# Side-chain replacements in a minibinder against a Cyclophyllidea peptidylprolyl isomerase

Target, a peptidylprolyl isomerase from Cyclophyllidea: MYRTVFNIVRLLLYVISVSGLNQSRKLTDLSIGIIRSASESECHLFVEKRDEVSVTFSGRLLKDNRTFASNVGEPPFSFKVGTDAIIPGWNKGILGMCLQEKRRIFVPSSMGYGAGGRPPDVPENADLVFDIELSHIIKSVNDEF

Starting binder, 72 residues: MLTKEDLRAFLEEAPPGEPLSEERIRRLAGSPEDYLPLPPSSDLEEVLRRLEETGKWIVFEYRGRRWAIRRA

Here is the predicted structure of the unmutated complex.
């Protein structure tokens, strides 16, 4: 009886240790990688808050690499930067992008869809990976003279 | 935390494109103290370590090409 209980405790500690290693795959911060740089001649305008931008993107779950959203092969997705139109990870992760630049961003769930996810495609507490390519910028600077 | 496998996938799945120039890095960072060039001999574990230690753009070479990654 005592040896059986001792072995169960040891197994539970082993499972907890292994589970801790699996849990190390949880993101705590946004990470931004440059996949493809713009040419120097194309890098005169860069993404800032309040710009309207158009992107081609794909989004995957970090855990199992399943694609949950993509507009590859479709018209670009347009939005205003720094608004609730997009998740916080995008708003922060695309700042400073030049035209034709491509980034991979690793988005913690807190900057993505959070504890609630986005059913049915994005589960609760999902960490995300996006590839984002900037196709157009419309600067927010004063259009009126 | 990103793993070495996440970083390797990022680097090896990247499409062909313009190399990241020193001028682009300076513009991207805004100032010299906001990026950290690593020696060419640095491995991906060192890249990850510096990525986690700093909030800087980590600039490194992989397969003869310059890359940049940052924790924001």
């Amino acid at each position: 009886m005592y040896r059986t209980v001792f072995n169960i405790v040891r197994l539970l500690l082993y499972v907890i240790s292994v589970s801790g290693l699996n849990q190390s795959r949880k993101l705590t911060d946004l990470s931004i990688g440059i996949i493809r740089s713009a040419s120097e001649s194309e890098c005169h305008l860069f993404v800032e808050k309040r710009d309207e931008v158009s992107v081609t993107f794909s989004g995957r779950l970090l855990k199992d690499n399943r694609t949950f959203a993509s507009n590859v092969g479709e018209p670009p997705f347009s939005f205003k930067v720094g608004t609730d139109a997009i998740i916080p990870g995008w708003n922060k992760g695309i700042l400073g992008m030049c035209l034709q630049e491509k980034r991979r961003i690793f988005v913690p769930s807190s900057m993505g869809y959070g504890a609630g996810g986005r059913p049915p495609d994005v589960p609760e507490n999902a960490d995300l990976v996006f590839d984002i390519e900037l196709s157009h910028i419309i600067k927010s600077v004063n259009d009126e003279f | 935390m990103l793993t070495k496998e996440d970083l390797r996938a990022f680097l090896e799945e990247a499409p062909p494109g313009e190399p990241l120039s020193e001028e682009r890095i300076r513009r991207l960072a805004g100032s010299p103290e906001d990026y950290l060039p690593l020696p060419p001999s640095s491995d991906l574990e060192e890249v990850l370590r510096r990525l986690e230690e700093t909030g800087k753009w980590i600039v490194f070479e992989y397969r003869g090409r310059r890359w940049a990654i940052r924790r924001a």

The site centered on the target's strand from Ser31 to Arg36, along with its flanking loops and the nearby strand carrying Arg104 and Phe106. The binder's third strand paired with this edge through backbone hydrogen bonds to target Leu30, Ile32 and Ile34, while its first two helices covered the surface alongside. All structures and outcomes here reflect a model's predictions, and none was measured in a laboratory.

## E23A

E23A left the ranking about where it began. Glu23, in the binder's second helix, had rested against target Glu40, which alanine hardly reached. Any relief from separating two acids may have been offset by lost packing.

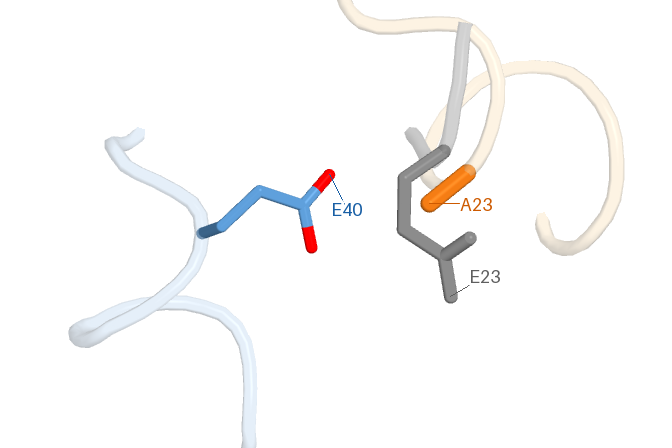
E23A beside target Glu40, with the old side chain gray, the new one orange and target residues blue. Dashes in these pictures mark polar contacts in a single prediction; the discussion ignores those that don't recur across predictions.

## L28P

With L28P, predicted affinity fell sharply. Binder Leu28 had packed against target Ile34, whereas proline only grazed target Gly96. Hydrogen bonds from binder Ser21 and Arg27 also disappeared. Proline lacks a backbone NH and probably distorted the second helix.

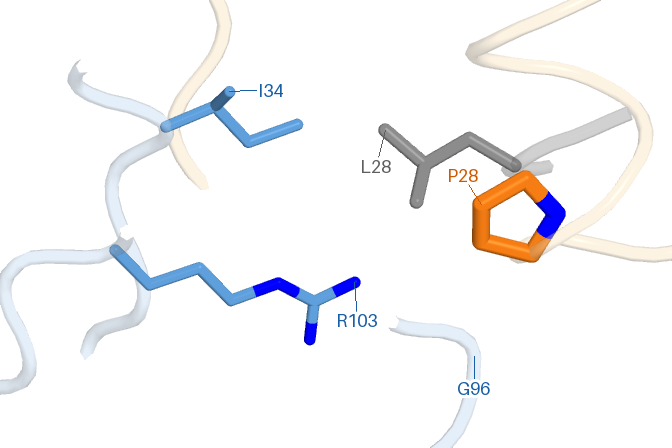
L28P with target Ile34, Gly96 and Arg103.

## M1Q

M1Q had an essentially neutral predicted effect. The binder's first residue kept its backbone hydrogen bond to target Lys26, and glutamine added a bond to target Thr28. An exposed terminal bond may gain little over bonding to water.

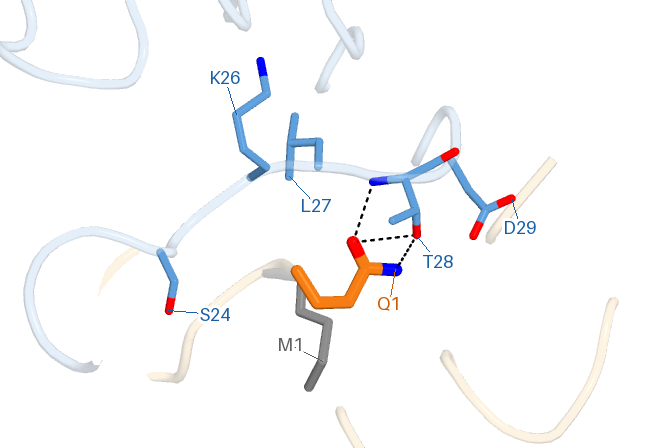
M1Q near target Lys26, Leu27 and Thr28.

## E13D

E13D ranked level with the starting design. Glu13, in the binder's first helix, had formed a salt bridge with target Arg104, but the shorter aspartate scarcely reached it. That bridge appeared dispensable.

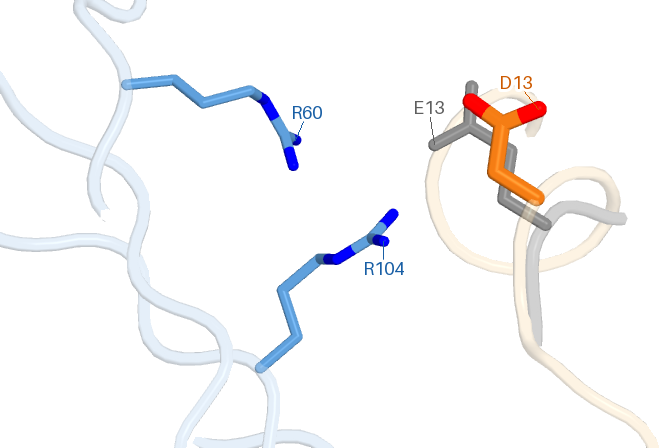
E13D with target Arg60 and Arg104.

## R65W

R65W was far inferior by the score. From the binder's third strand, Arg65 had donated a hydrogen bond to the backbone of target Ile35. Tryptophan made no lasting contact with the target, suggesting that a rigid ring could not stand in for arginine's long, flexible donor.

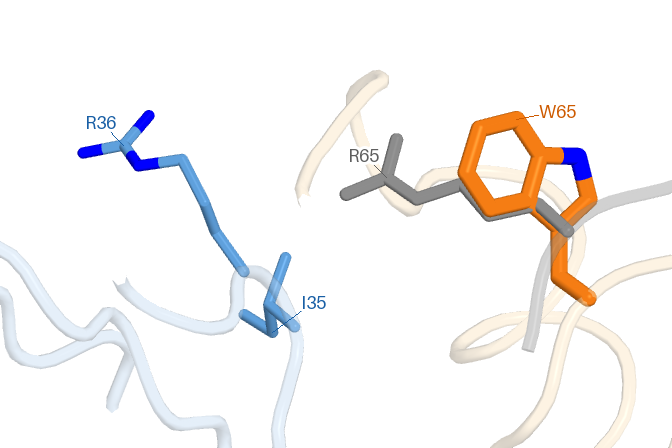
R65W near target Ile35 and Arg36.

## W67F

W67F ranked higher and became the best design so far. At this position in the binder's third strand, both rings only brushed target Ile34 and Ile35. The gains lay elsewhere: binder Ala14 now packed against target Ile35, Pro15 against target Arg36, and Ser21 against target Glu40. The smaller ring may have let the neighboring loop settle closer.

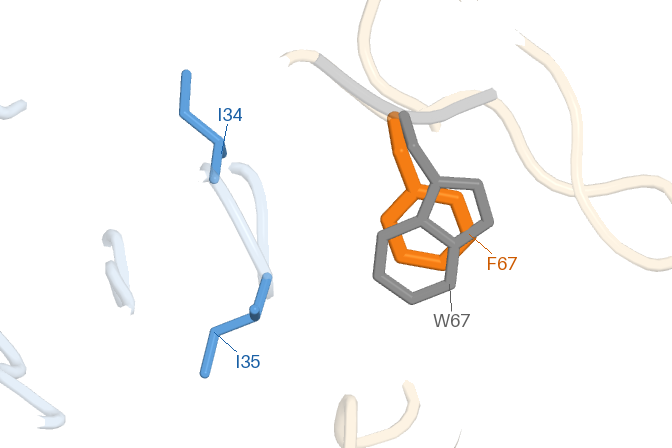
W67F beside target Ile34 and Ile35.

## A72E

The predicted effect of A72E, made on the W67F design, was negative. The binder's last residue kept its backbone pairing and packing with target Leu30, but lost its packing against target Ile32 and a backbone hydrogen bond to target Lys92. A longer, charged side chain probably suited this partly hydrophobic spot poorly.

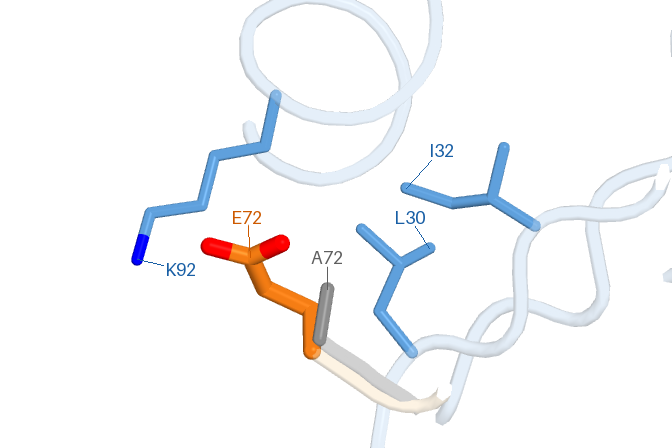
A72E among target Leu30, Ile32 and Lys92.

## R71K

R71K made little difference to the ranking. Near the end of the binder's third strand, lysine lay against target Asp29 as arginine had, preserving both the contact and the charge.

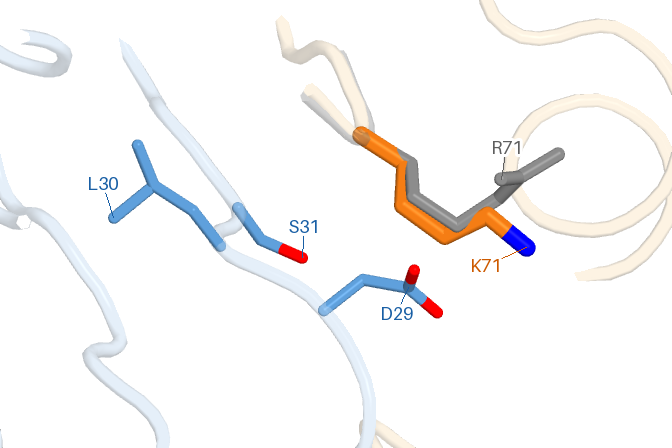
R71K with target Asp29, Leu30 and Ser31.

## F10M

Predicted affinity rose with F10M, which joined W67F in the best design so far. Phe10, in the binder's first helix, had covered target Gly33, Ile34, Ile35 and Arg104. Methionine gave up Ile34, kept the others and reached target Phe106. Its flexible hydrophobic chain plausibly followed the surface between the target strands better than a flat ring.

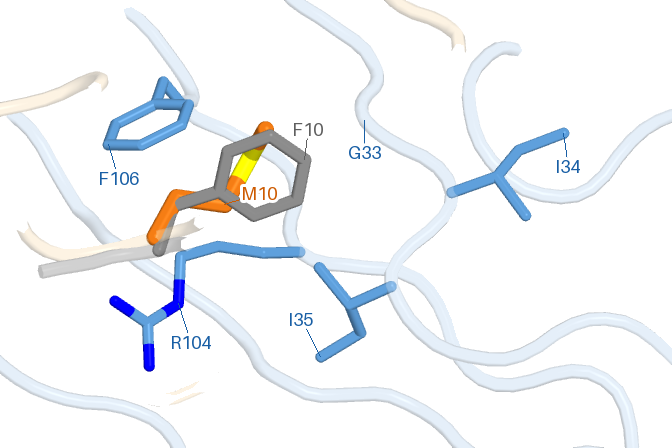
F10M against target Gly33, Ile34, Ile35, Arg104 and Phe106.

## R24V

R24V ranked about even with the W67F+F10M design. Arg24, in the binder's second helix, had packed against target Cys43 and Cys98, bonded to the Gly96 backbone and formed a salt bridge with Glu101. Valine simply packed against target Glu40 and Cys43. Arginine had also sat near target Arg103, so relief of that repulsion may have balanced the losses.

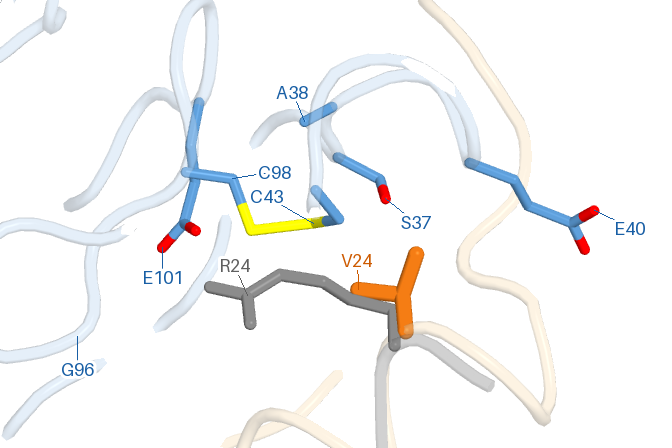
R24V with target Glu40, Cys43, Gly96, Cys98 and Glu101.

## P15K

P15K ranked lower than the best design so far. Pro15, in the loop after the binder's first helix, had nestled against target Ile35, Arg36 and Lys102, while lysine found no stable partner. Binder Ala14 and Arg65 also lost their hold on target Ile35. Likely causes were a looser loop and a positive charge placed near basic target residues.

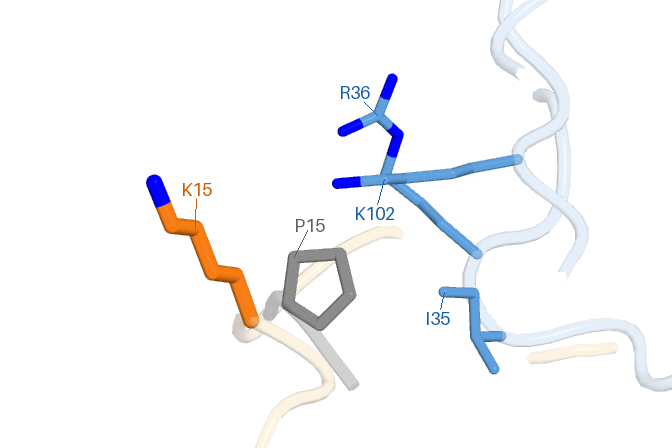
P15K near target Ile35, Arg36 and Lys102.

## R71Q

Predicted affinity held steady with R71Q. Glutamine at binder position 71 still packed against target Asp29, so a positive charge seemed unnecessary there.

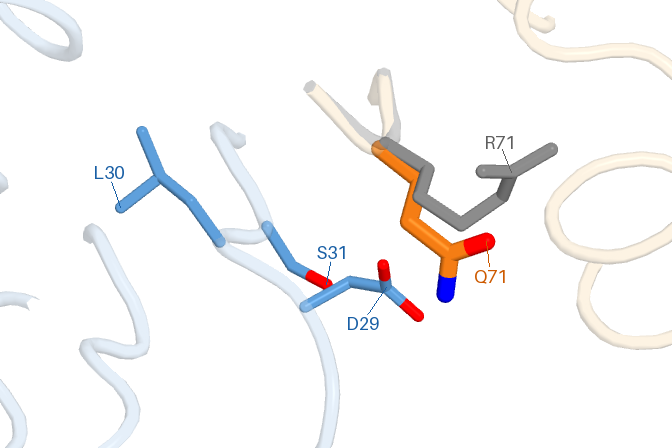
R71Q with target Asp29, Leu30 and Ser31.

## R27Y

R27Y was comparable by the score. The binder's second helix traded Arg27's hydrogen bond to the backbone of target Cys43 for tyrosine packing against target Phe46, which binder Arg24 now touched too. The exchange appeared roughly even.

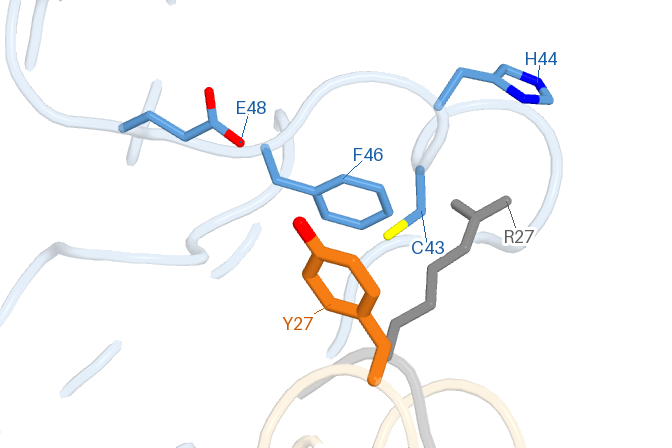
R27Y near target Cys43 and Phe46.

## E18Q

E18Q did not appreciably move the ranking. In the loop between the binder's first two helices, glutamine rested on target Ala38 and Ser39 just as glutamate had. Neither partner is charged, which may explain the indifference.

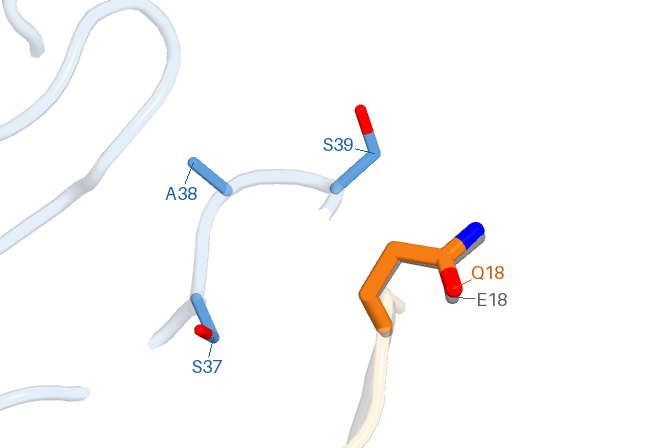
E18Q beside target Ser37, Ala38 and Ser39.

## E18Y

The predicted effect of E18Y was negligible. Tyrosine in the binder loop met the same target residues, Ala38 and Ser39, and its larger surface found no additional partner.

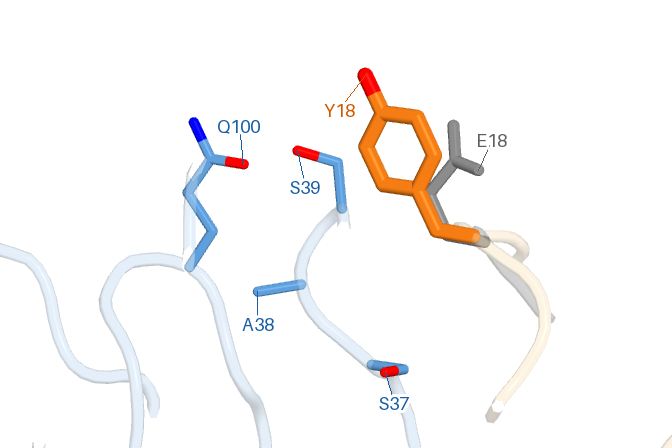
E18Y with target Ser37, Ala38, Ser39 and Gln100.

## A14V

A14V ranked far lower. Valine still packed against target Ile35, as binder Ala14 had, but binder Pro15 lost its contacts with target Ile35 and Arg36, and binder Arg65 lost its bond to the Ile35 backbone. The branched side chain probably acted as a wedge, holding its neighbors off the target.

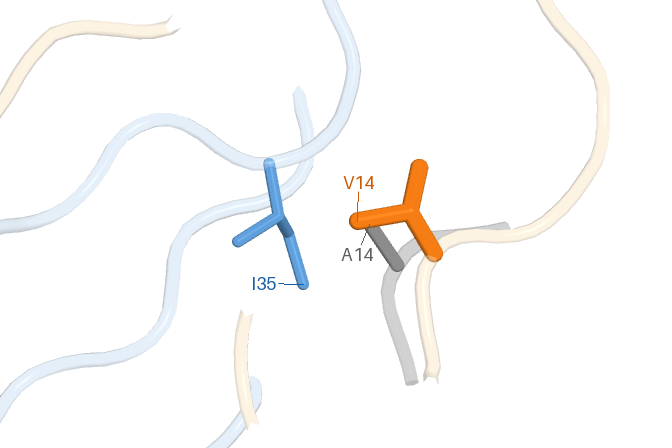
A14V against target Ile35.

## L2I

L2I left predicted affinity essentially unchanged. Near the binder's N-terminus, isoleucine kept leucine's contact with target Phe106 but lost the one with target Ser31. Either aliphatic shape seemed adequate.

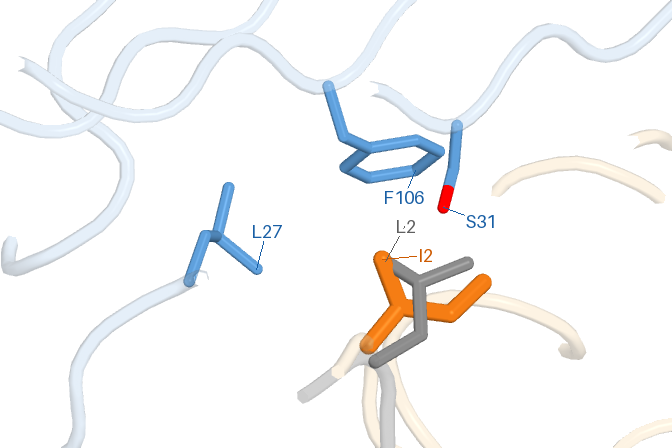
L2I with target Leu27, Ser31 and Phe106.

## A9R

A9R was on a par with the best design so far. Ala9, in the binder's first helix, had only skirted target Arg104, and arginine merely brushed target Asn65 and Arg104. The position was probably too peripheral for its charge to matter.

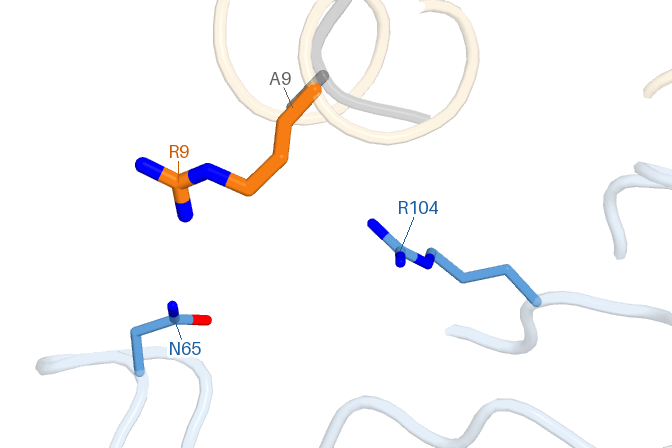
A9R near target Asn65 and Arg104.

## The final design

The best design overall was W67F+F10M. It ranked far higher than the starting binder, and its interface was predicted with confidence.

Final sequence: MLTKEDLRAMLEEAPPGEPLSEERIRRLAGSPEDYLPLPPSSDLEEVLRRLEETGKWIVFEYRGRRFAIRRA

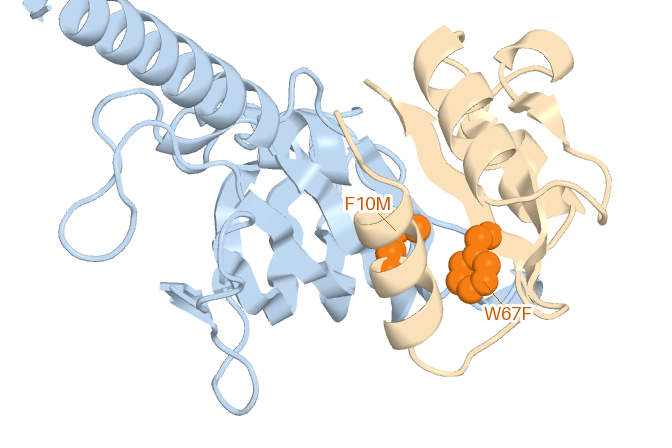
The whole final complex, with the target pale blue, the binder pale orange and the side chains that differ from the start as orange spheres.

## What this target wants from a binder

The predictions favored a binder that paired a strand with the backbone of target Leu30, Ile32 and Ile34 and fitted closely around target Ile35. On the binder, that meant a flexible methionine at 10, a small alanine at 14, proline at 15, arginine at 65 to reach the Ile35 backbone, and phenylalanine in preference to tryptophan at 67. Leucine at 28 suited the second helix and target Ile34, and alanine suited position 72, beside target Leu30.

The predictions disfavored branching at binder position 14, lysine at 15, proline at 28, tryptophan at 65 and glutamate at 72. Binder positions 1, 2, 9, 13, 18, 23, 24, 27 and 71 tolerated the replacements tried, even where a salt bridge was lost. Close fit around target Ile35 appeared to matter more to predicted affinity than charge pairing at the rim.